A phenylalanine on a surface loop is the most distinctive residue of this site on the thioredoxin-like protein in the BshC interaction network. A histidine sits beside it, and nearby a helix offers a proline, an isoleucine and a pair of glutamates.

The target sequence is: MKEITTDQEWHDLFKQSDDGPVLLLKHSTTCPISAEAYDEFQSFINSSNENAHTYAMVKVIESRPVSNLISEELGVKHESPQLFILDKKQVKWVDSHFSITKKKIEKALA

The starting minibinder, 92 residues long, is: GEYVVSRRDYRRVLRKLRELSRRAKDELVRRMARFFYRFLRRVRRSSRPAREIVRALVEIIKEPSEAALARKLREFVRRHASDTGVIAAYLQ

Modelled complex:
Amino acid sequence: MKEITTDQEWHDLFKQSDDGPVLLLKHSTTCPISAEAYDEFQSFINSSNENAHTYAMVKVIESRPVSNLISEELGVKHESPQLFILDKKQVKWVDSHFSITKKKIEKALA
Amino acid sequence: GEYVVSRRDYRRVLRKLRELSRRAKDELVRRMARFFYRFLRRVRRSSRPAREIVRALVEIIKEPSEAALARKLREFVRRHASDTGVIAAYLQ
Repeated sequence: MKEITTDQEWHDLFKQSDDGPVLLLKHSTTCPISAEAYDEFQSFINSSNENAHTYAMVKVIESRPVSNLISEELGVKHESPQLFILDKKQVKWVDSHFSITKKKIEKALA
Repeated sequence: GEYVVSRRDYRRVLRKLRELSRRAKDELVRRMARFFYRFLRRVRRSSRPAREIVRALVEIIKEPSEAALARKLREFVRRHASDTGVIAAYLQ
């Protein structure tokens, strides 16, 4: 899981979605609800045998300018935790809080 | 003054959360209930997040239908699960 911290890293990640799904977690390191989502996302990553997808995270407090830019450019209201699946520069799936589960990620990618 | 959480309300909320975490039909309700059960067990009963959660949940657990309960729980999470929300602030 790669942490992005700059506008350039975000734009590079968005472009990478043309080459396969990009999963991006908006994460708050001080929020236990976000910690639950992080664990579900990590569990999904661990069960995915390879680098079949791009896995990334942005810390919404520490990298607030990037976090805001993502919401502005995707046209999706900011929430935390929030997990995006981007494909071909479009939001294929997005969900937040306790809806972020390994099962739902698997279904969204199927 | 702020609302003081009674031991009776605290125990009632914990008992209901444990029950929901094991027996609710909706997986999302089970996940939310398990989270709040564990969270309330970790923090002091007198703490601000415990008071806020118990105050809200005392009313939410009275809902007769699981669907209505789920809807109110989700709204509570939305209001308080911001990156600067009450739950996040009190873990630091």

Everything said here about structure and binding comes from computed predictions, with nothing measured. The binder faces that phenylalanine, target F98, with its second and fourth helices, while its C-terminal loop lies near target T30 to P32. Each candidate carries substitutions in the binder and is compared with the reference, the best design so far.

Problem. Binder F35, on helix 2, rests against target P32, I33 and F98, while loop residue I87 has no steady partner. What does F35L/I87V do?

Solution. The candidate ranks far lower, with no reliable placement on the target. Loss of the aromatic ring is the likelier cause, though the substitutions are not separated here.

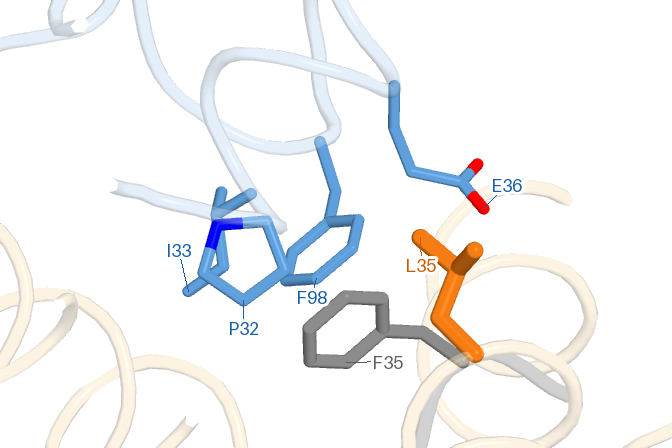
F35L beside target P32, I33, E36 and F98, with the old side chain gray, the new one orange and target residues blue. The close-ups each come from a single predicted structure, whose polar contacts are dashed; the text counts only contacts that most of the models share.

Problem. On helix 4, V77 touches target H97 and F98, and A81 touches H97. How does V77L/A81E fare?

Solution. Predicted affinity falls sharply, and the binding geometry becomes uncertain. Both side chains grow and one gains a charge, so crowding or a poorly solvated carboxylate may be responsible.

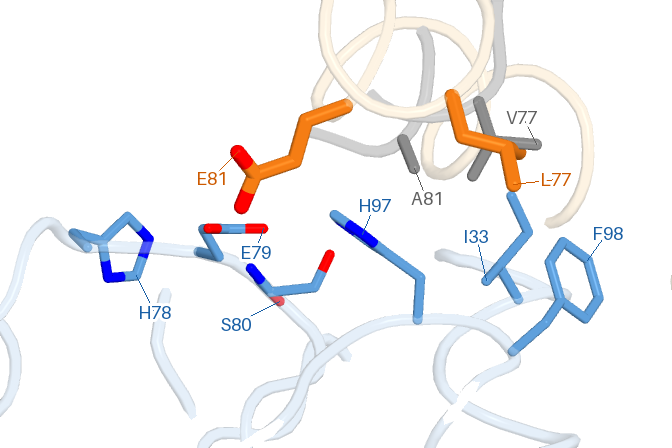
V77L/A81E near target I33, S80, H97 and F98.

Problem. Binder R31 forms salt bridges with target E36 and E40, touches T101 and hydrogen bonds to the F98 backbone. Binder A81 meets target H97, and loop residue D83 touches target V60 and pairs with R64. What follows from R31D/A81L/D83L?

Solution. This candidate is predicted to bind far worse, and no convincing complex emerges. Aspartate facing the glutamates should be repelled, but either leucine could also contribute.

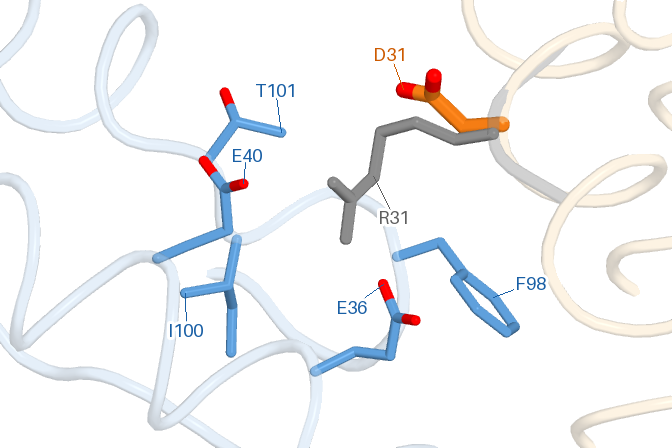
R31D with target E36, E40, F98 and T101.

Problem. Consider again F35 against target P32, I33 and F98, A81 against target H97, and the unengaged I87. Where does F35M/A81T/I87V rank?

Solution. It ranks far lower, without a dependable pose. Methionine may be a poor stand-in for a flat ring, and branched threonine may crowd the space around position 81.

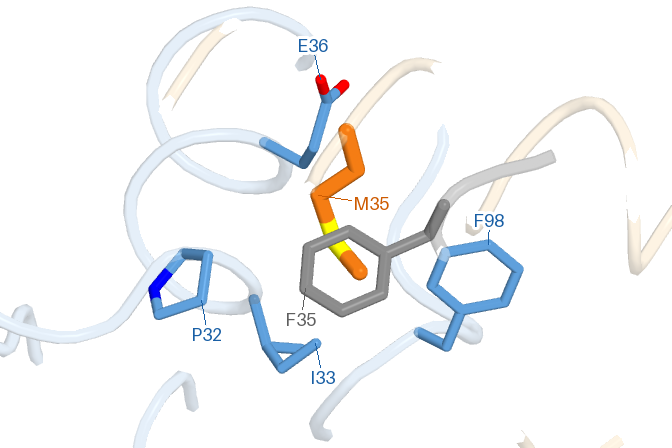
F35M among target P32, I33, E36 and F98.

Problem. Binder L28, on helix 2, leans on target F98, and loop residue L91 on target P32. What happens with L28T/L91A?

Solution. Predicted affinity is about unchanged, and the reference stays. T28 still reaches target F98, A91 has no steady contact, and binder R31 loses its bridge to target E40. Neither leucine appears essential.

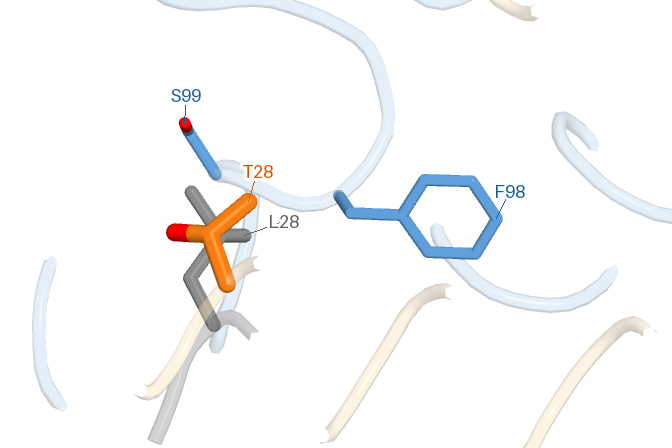
L28T next to target F98 and S99.

Problem. Binder D83 lies against target V60 and pairs with target R64. What is the effect of D83M alone?

Solution. Predicted binding is much worse, and the binder cannot be placed with confidence. A hydrophobic chain probably sits poorly beside the charged arginine, where aspartate is a natural partner.

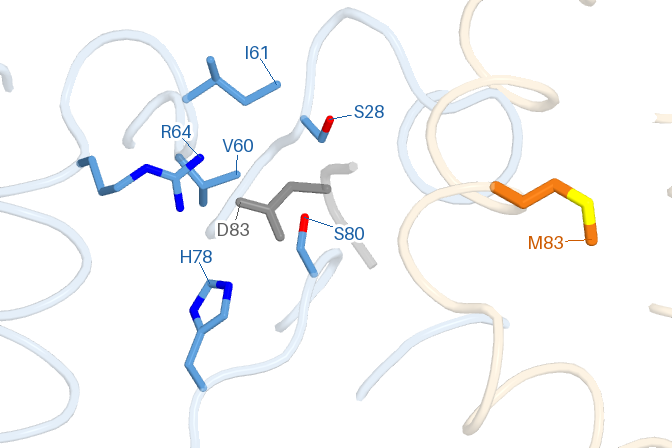
D83M near target V60, I61 and R64.

Problem. On helix 2, R31 engages target E36, E40, F98 and T101, while F35 covers target P32, I33 and F98. How does R31V/F35Y compare?

Solution. It ranks far below the reference, with no trustworthy pose. Valine cannot supply arginine's polar contacts, and tyrosine adds a hydroxyl to a largely nonpolar patch; either could explain the result.

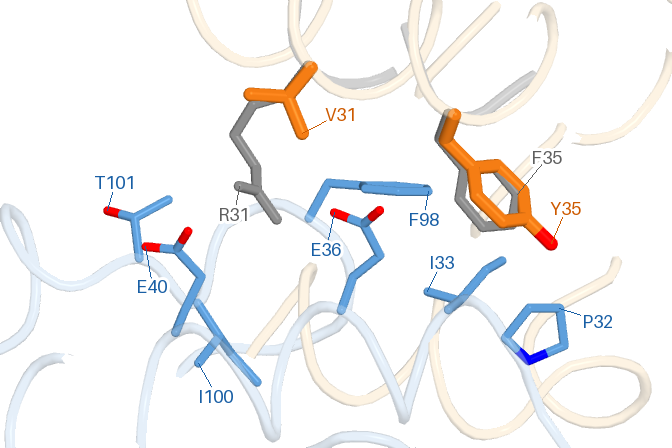
R31V/F35Y with target P32, I33, E36, E40 and F98.

Problem. Binder L28 touches target F98, A81 touches target H97, and D83 meets target V60 and R64. What if all three shrink, as L28V/A81G/D83S?

Solution. The ranking hardly moves, so the starting design remains the reference. V28 contacts target F98 and S99, G81 grazes target S80 and H97, and S83 has no steady partner. Binder E27 now touches target T101 but lies near the like-charged E40. In this combination, at least, the salt bridge at 83 seems dispensable.

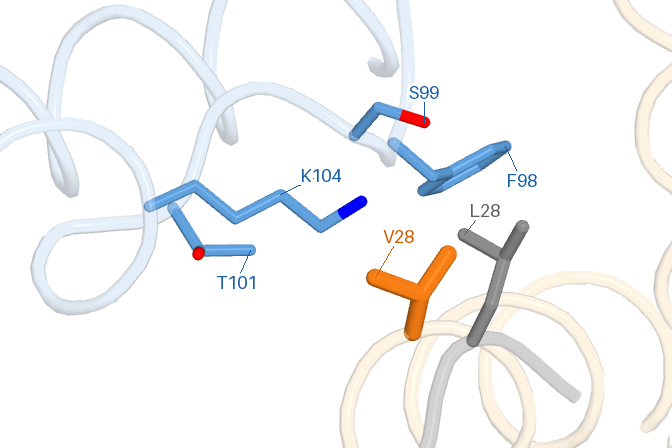
L28V beside target F98, S99, T101 and K104.

Problem. Binder R31 bridges to target E36 and E40 and bonds to the F98 backbone. With that target ring so close, what does R31F do?

Solution. Predicted affinity drops steeply, and no clear binding mode remains. This single substitution points to arginine's charge and hydrogen bonding, neither of which a phenyl ring offers the acidic patch.

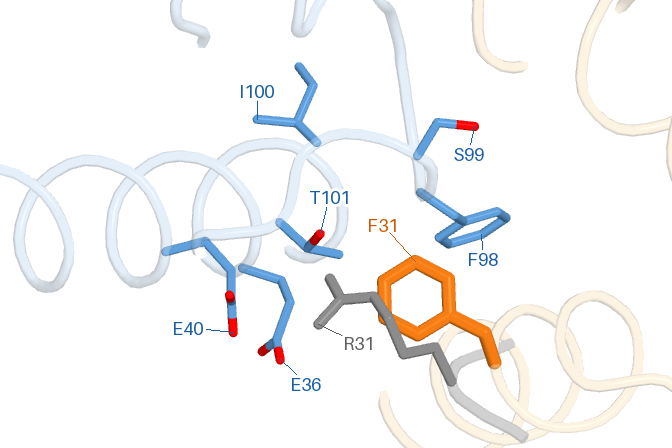
R31F facing target E36, E40, F98 and T101.

Problem. Binder F35 lies on the nonpolar side chains of target P32, I33 and F98. How does F35I, also nonpolar, perform?

Solution. The candidate ranks far lower and lacks a confident placement. Hydrophobicity alone seems insufficient: a short, branched side chain probably cannot span the surface that the ring covers.

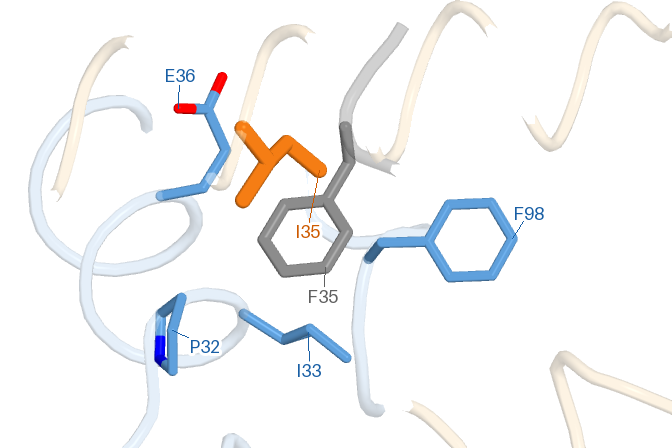
F35I against target P32, I33, E36 and F98.

Problem. Binder M32, on helix 2, contacts target F98, and L91 contacts target P32. What comes of M32L/L91Y?

Solution. It is predicted to bind much worse, with its position unresolved. Leucine may fit the target ring less well than flexible methionine, or tyrosine may be too bulky at 91.

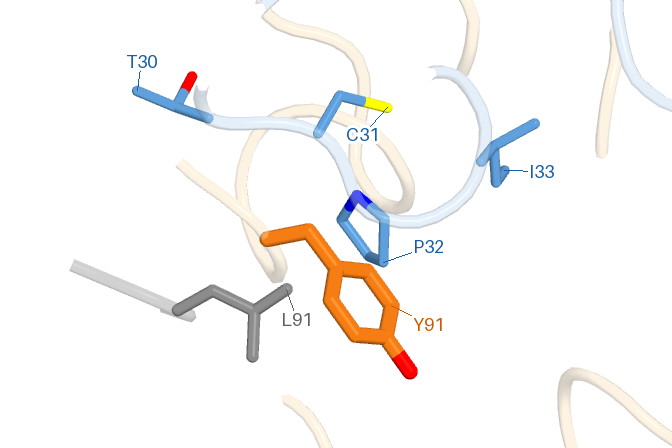
L91Y near target T30, C31, P32 and I33.

Problem. Binder I87 sits in the C-terminal loop with no lasting target contact. Where does I87F rank?

Solution. It ranks higher and becomes the reference. F87 settles on target P32 and I33, while binder D83 gains a backbone hydrogen bond to target T30, which binder A88 now touches too. The ring plausibly reaches hydrophobic surface that isoleucine misses, steadying the loop.

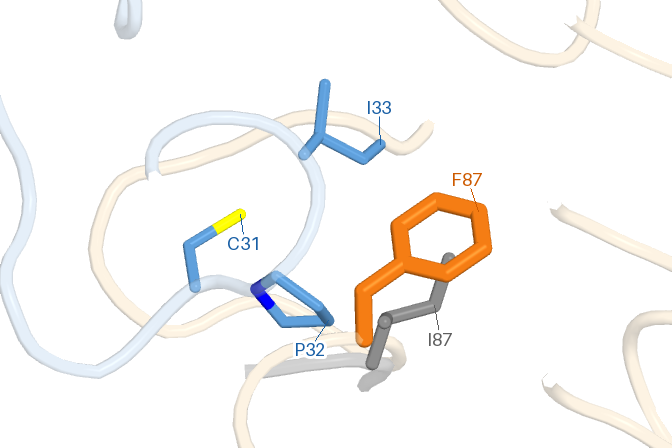
I87F with target C31, P32 and I33.

Problem. In this reference, A81 rests on target H97 and loop residue A88 on target T30. What does A81G/A88S bring?

Solution. Predicted affinity rises, and both substitutions carry forward. G81 lightly brushes target C31, I33, S80 and H97, and S88 skims target S28, T30 and C31. Binder S82 gains a hydrogen bond to the target S80 backbone, and R31 now presses on target F98. However, D83 loses its bond to target T30, and binder R78 approaches the like-charged target K77. Helix 4 may be seating more closely, though neither substitution can be credited alone.

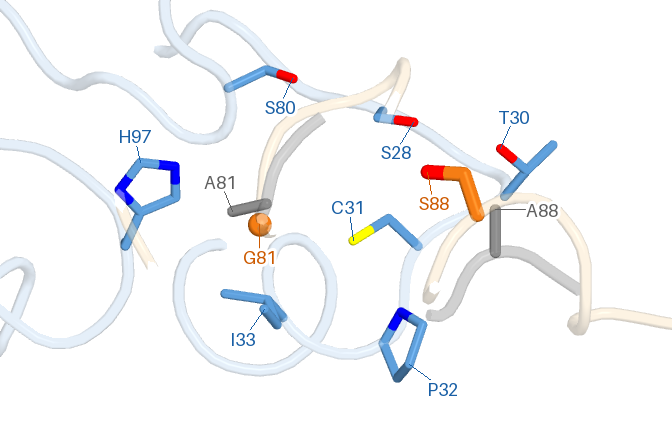
A81G/A88S among target S28, T30, C31, I33, S80 and H97.

Problem. Binder H80, on helix 4, has no steady contact. G81 grazes target C31, I33, S80 and H97, and L91 now only brushes target T30 and C31. How does H80A/G81A/L91A fare?

Solution. This candidate is predicted to bind better and takes over as the reference. A80 just reaches target I33, A81 lightly touches target I33, S80 and H97, and A91 is unengaged. Binder F87 adds target C31, and R78 meets target H97 while leaving K77. Binder R31 loses its bridge to target E36 and its packing against F98. Trimming side chains that contribute little may let their neighbors settle, but the contacts single out no cause.

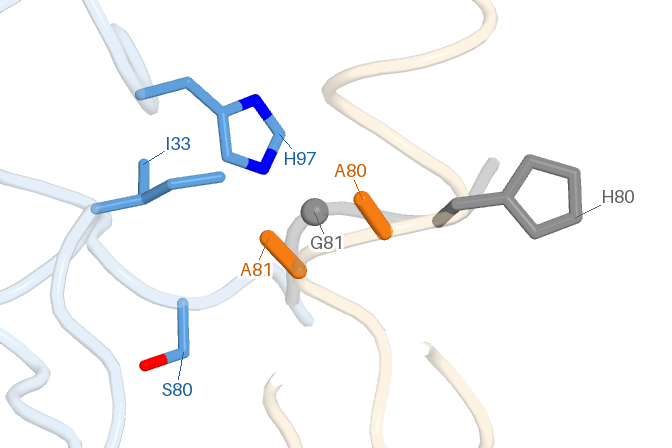
H80A/G81A beside target I33, S80 and H97.

Problem. Binder R78 now lies on target H97, A81 skims target I33, S80 and H97, and loop residue A89 touches target T30. What about R78K/A81G/A89T?

Solution. The candidate ranks lower and is set aside. K78 keeps target H97, G81 grazes target C31, I33 and S80, and R31 regains target E36, but T89 loses target T30. That loss may matter, since glycine at 81 is acceptable in earlier combinations, though nothing isolates it.

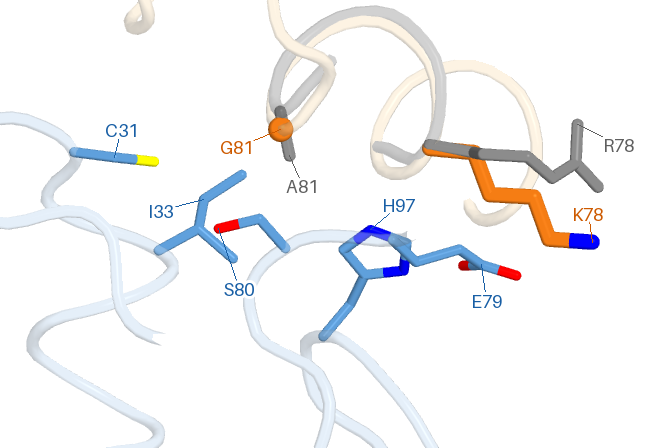
R78K/A81G near target C31, I33, S80 and H97.

Problem. In the binder's loop, D83 pairs with target R64 and Y90 rests on target I61. What results from D83Q/Y90Q?

Solution. Predicted binding stays about level, and the reference is kept. Q83 only brushes target R64, and Q90 has no steady partner. Candidates with serine or glutamine at 83 hold their rank while those with methionine or leucine fall, suggesting that polarity matters more than charge.

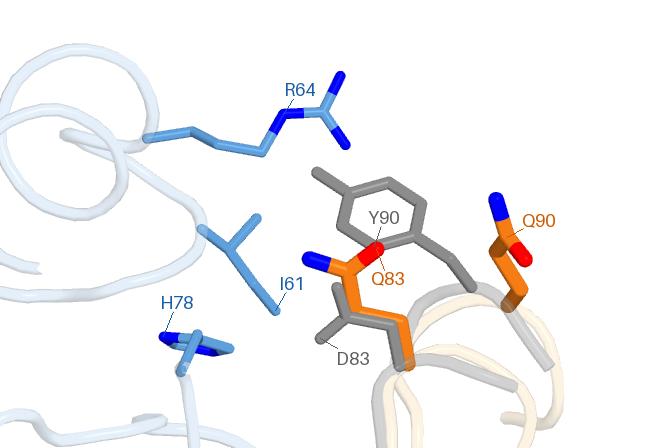
D83Q/Y90Q with target I61, R64 and H78.

Problem. Binder F35 now contacts target E36 as well as P32, I33 and F98. What does F35R do beside that glutamate?

Solution. Predicted affinity falls a long way, leaving no credible pose. Any attraction to the glutamate apparently fails to repay losing the ring and putting a charge on nonpolar surface.

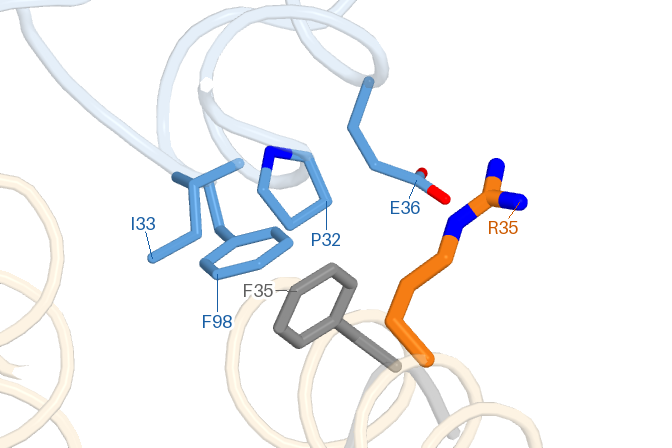
F35R facing target P32, I33, E36 and F98.

Problem. Binder R78 touches target H97 from helix 4. How does the charge reversal R78E compare?

Solution. It ranks about the same and is not carried forward. E78 keeps target H97 and forms a salt bridge with target K77, but also sits near target E79, while binder A89 loses target T30. Attraction and repulsion may roughly cancel.

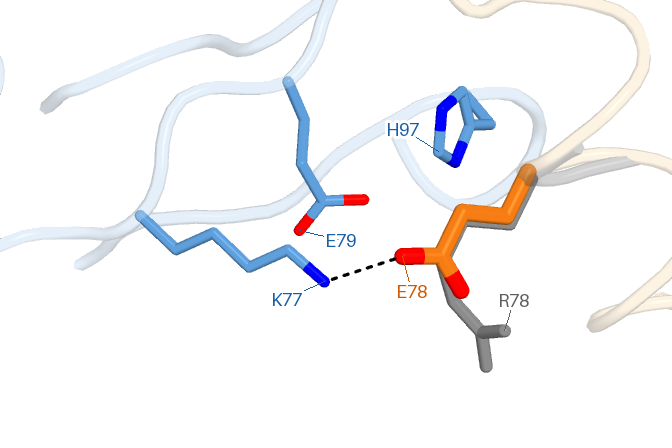
R78E beside target K77, E79 and H97.

Problem. Binder M32 contacts target F98, V77 contacts target H97 and F98, and A81 grazes target I33, S80 and H97. Where does M32V/V77L/A81G land?

Solution. It ranks far lower, with no reliable complex, and the reference stands. Reshaping two side chains around target F98 probably spoils their fit, although neither is tested alone.

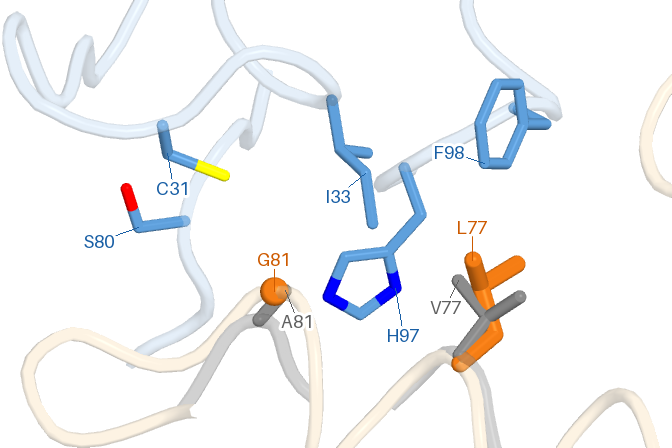
V77L/A81G with target I33, S80, H97 and F98.

The best design overall carries H80A/I87F/A88S/L91A, with position 81 back at alanine. It ranks far higher than the start, and its interface is predicted with confidence.

Its sequence is: GEYVVSRRDYRRVLRKLRELSRRAKDELVRRMARFFYRFLRRVRRSSRPAREIVRALVEIIKEPSEAALARKLREFVRRAASDTGVFSAYAQ

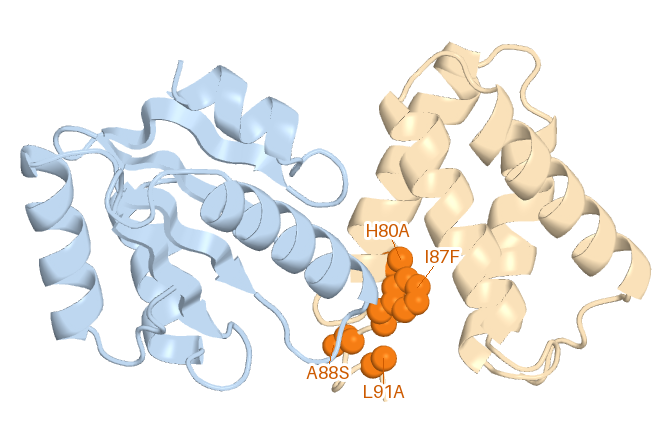
The whole final complex, with the target pale blue, the binder pale orange and side chains that differ from the start as orange spheres.

What, then, does this target want? The predictions favor phenylalanine at binder positions 35 and 87, both covering target P32 and I33, and arginine at 31 to engage target E40 and the F98 backbone. Around target F98 they favor keeping binder M32 and V77, though that evidence comes only from combined substitutions. Position 81 appears to suit alanine or glycine, and 83 a polar side chain. Small residues at 80, 88 and 91 accompany the higher ranks, while 28, 78 and 90 tolerate some change. The predictions argue against trading the ring at 35 for an aliphatic or charged side chain, removing the arginine at 31, adding bulk at 77 or 81, and placing a hydrophobic residue at 83 beside target R64.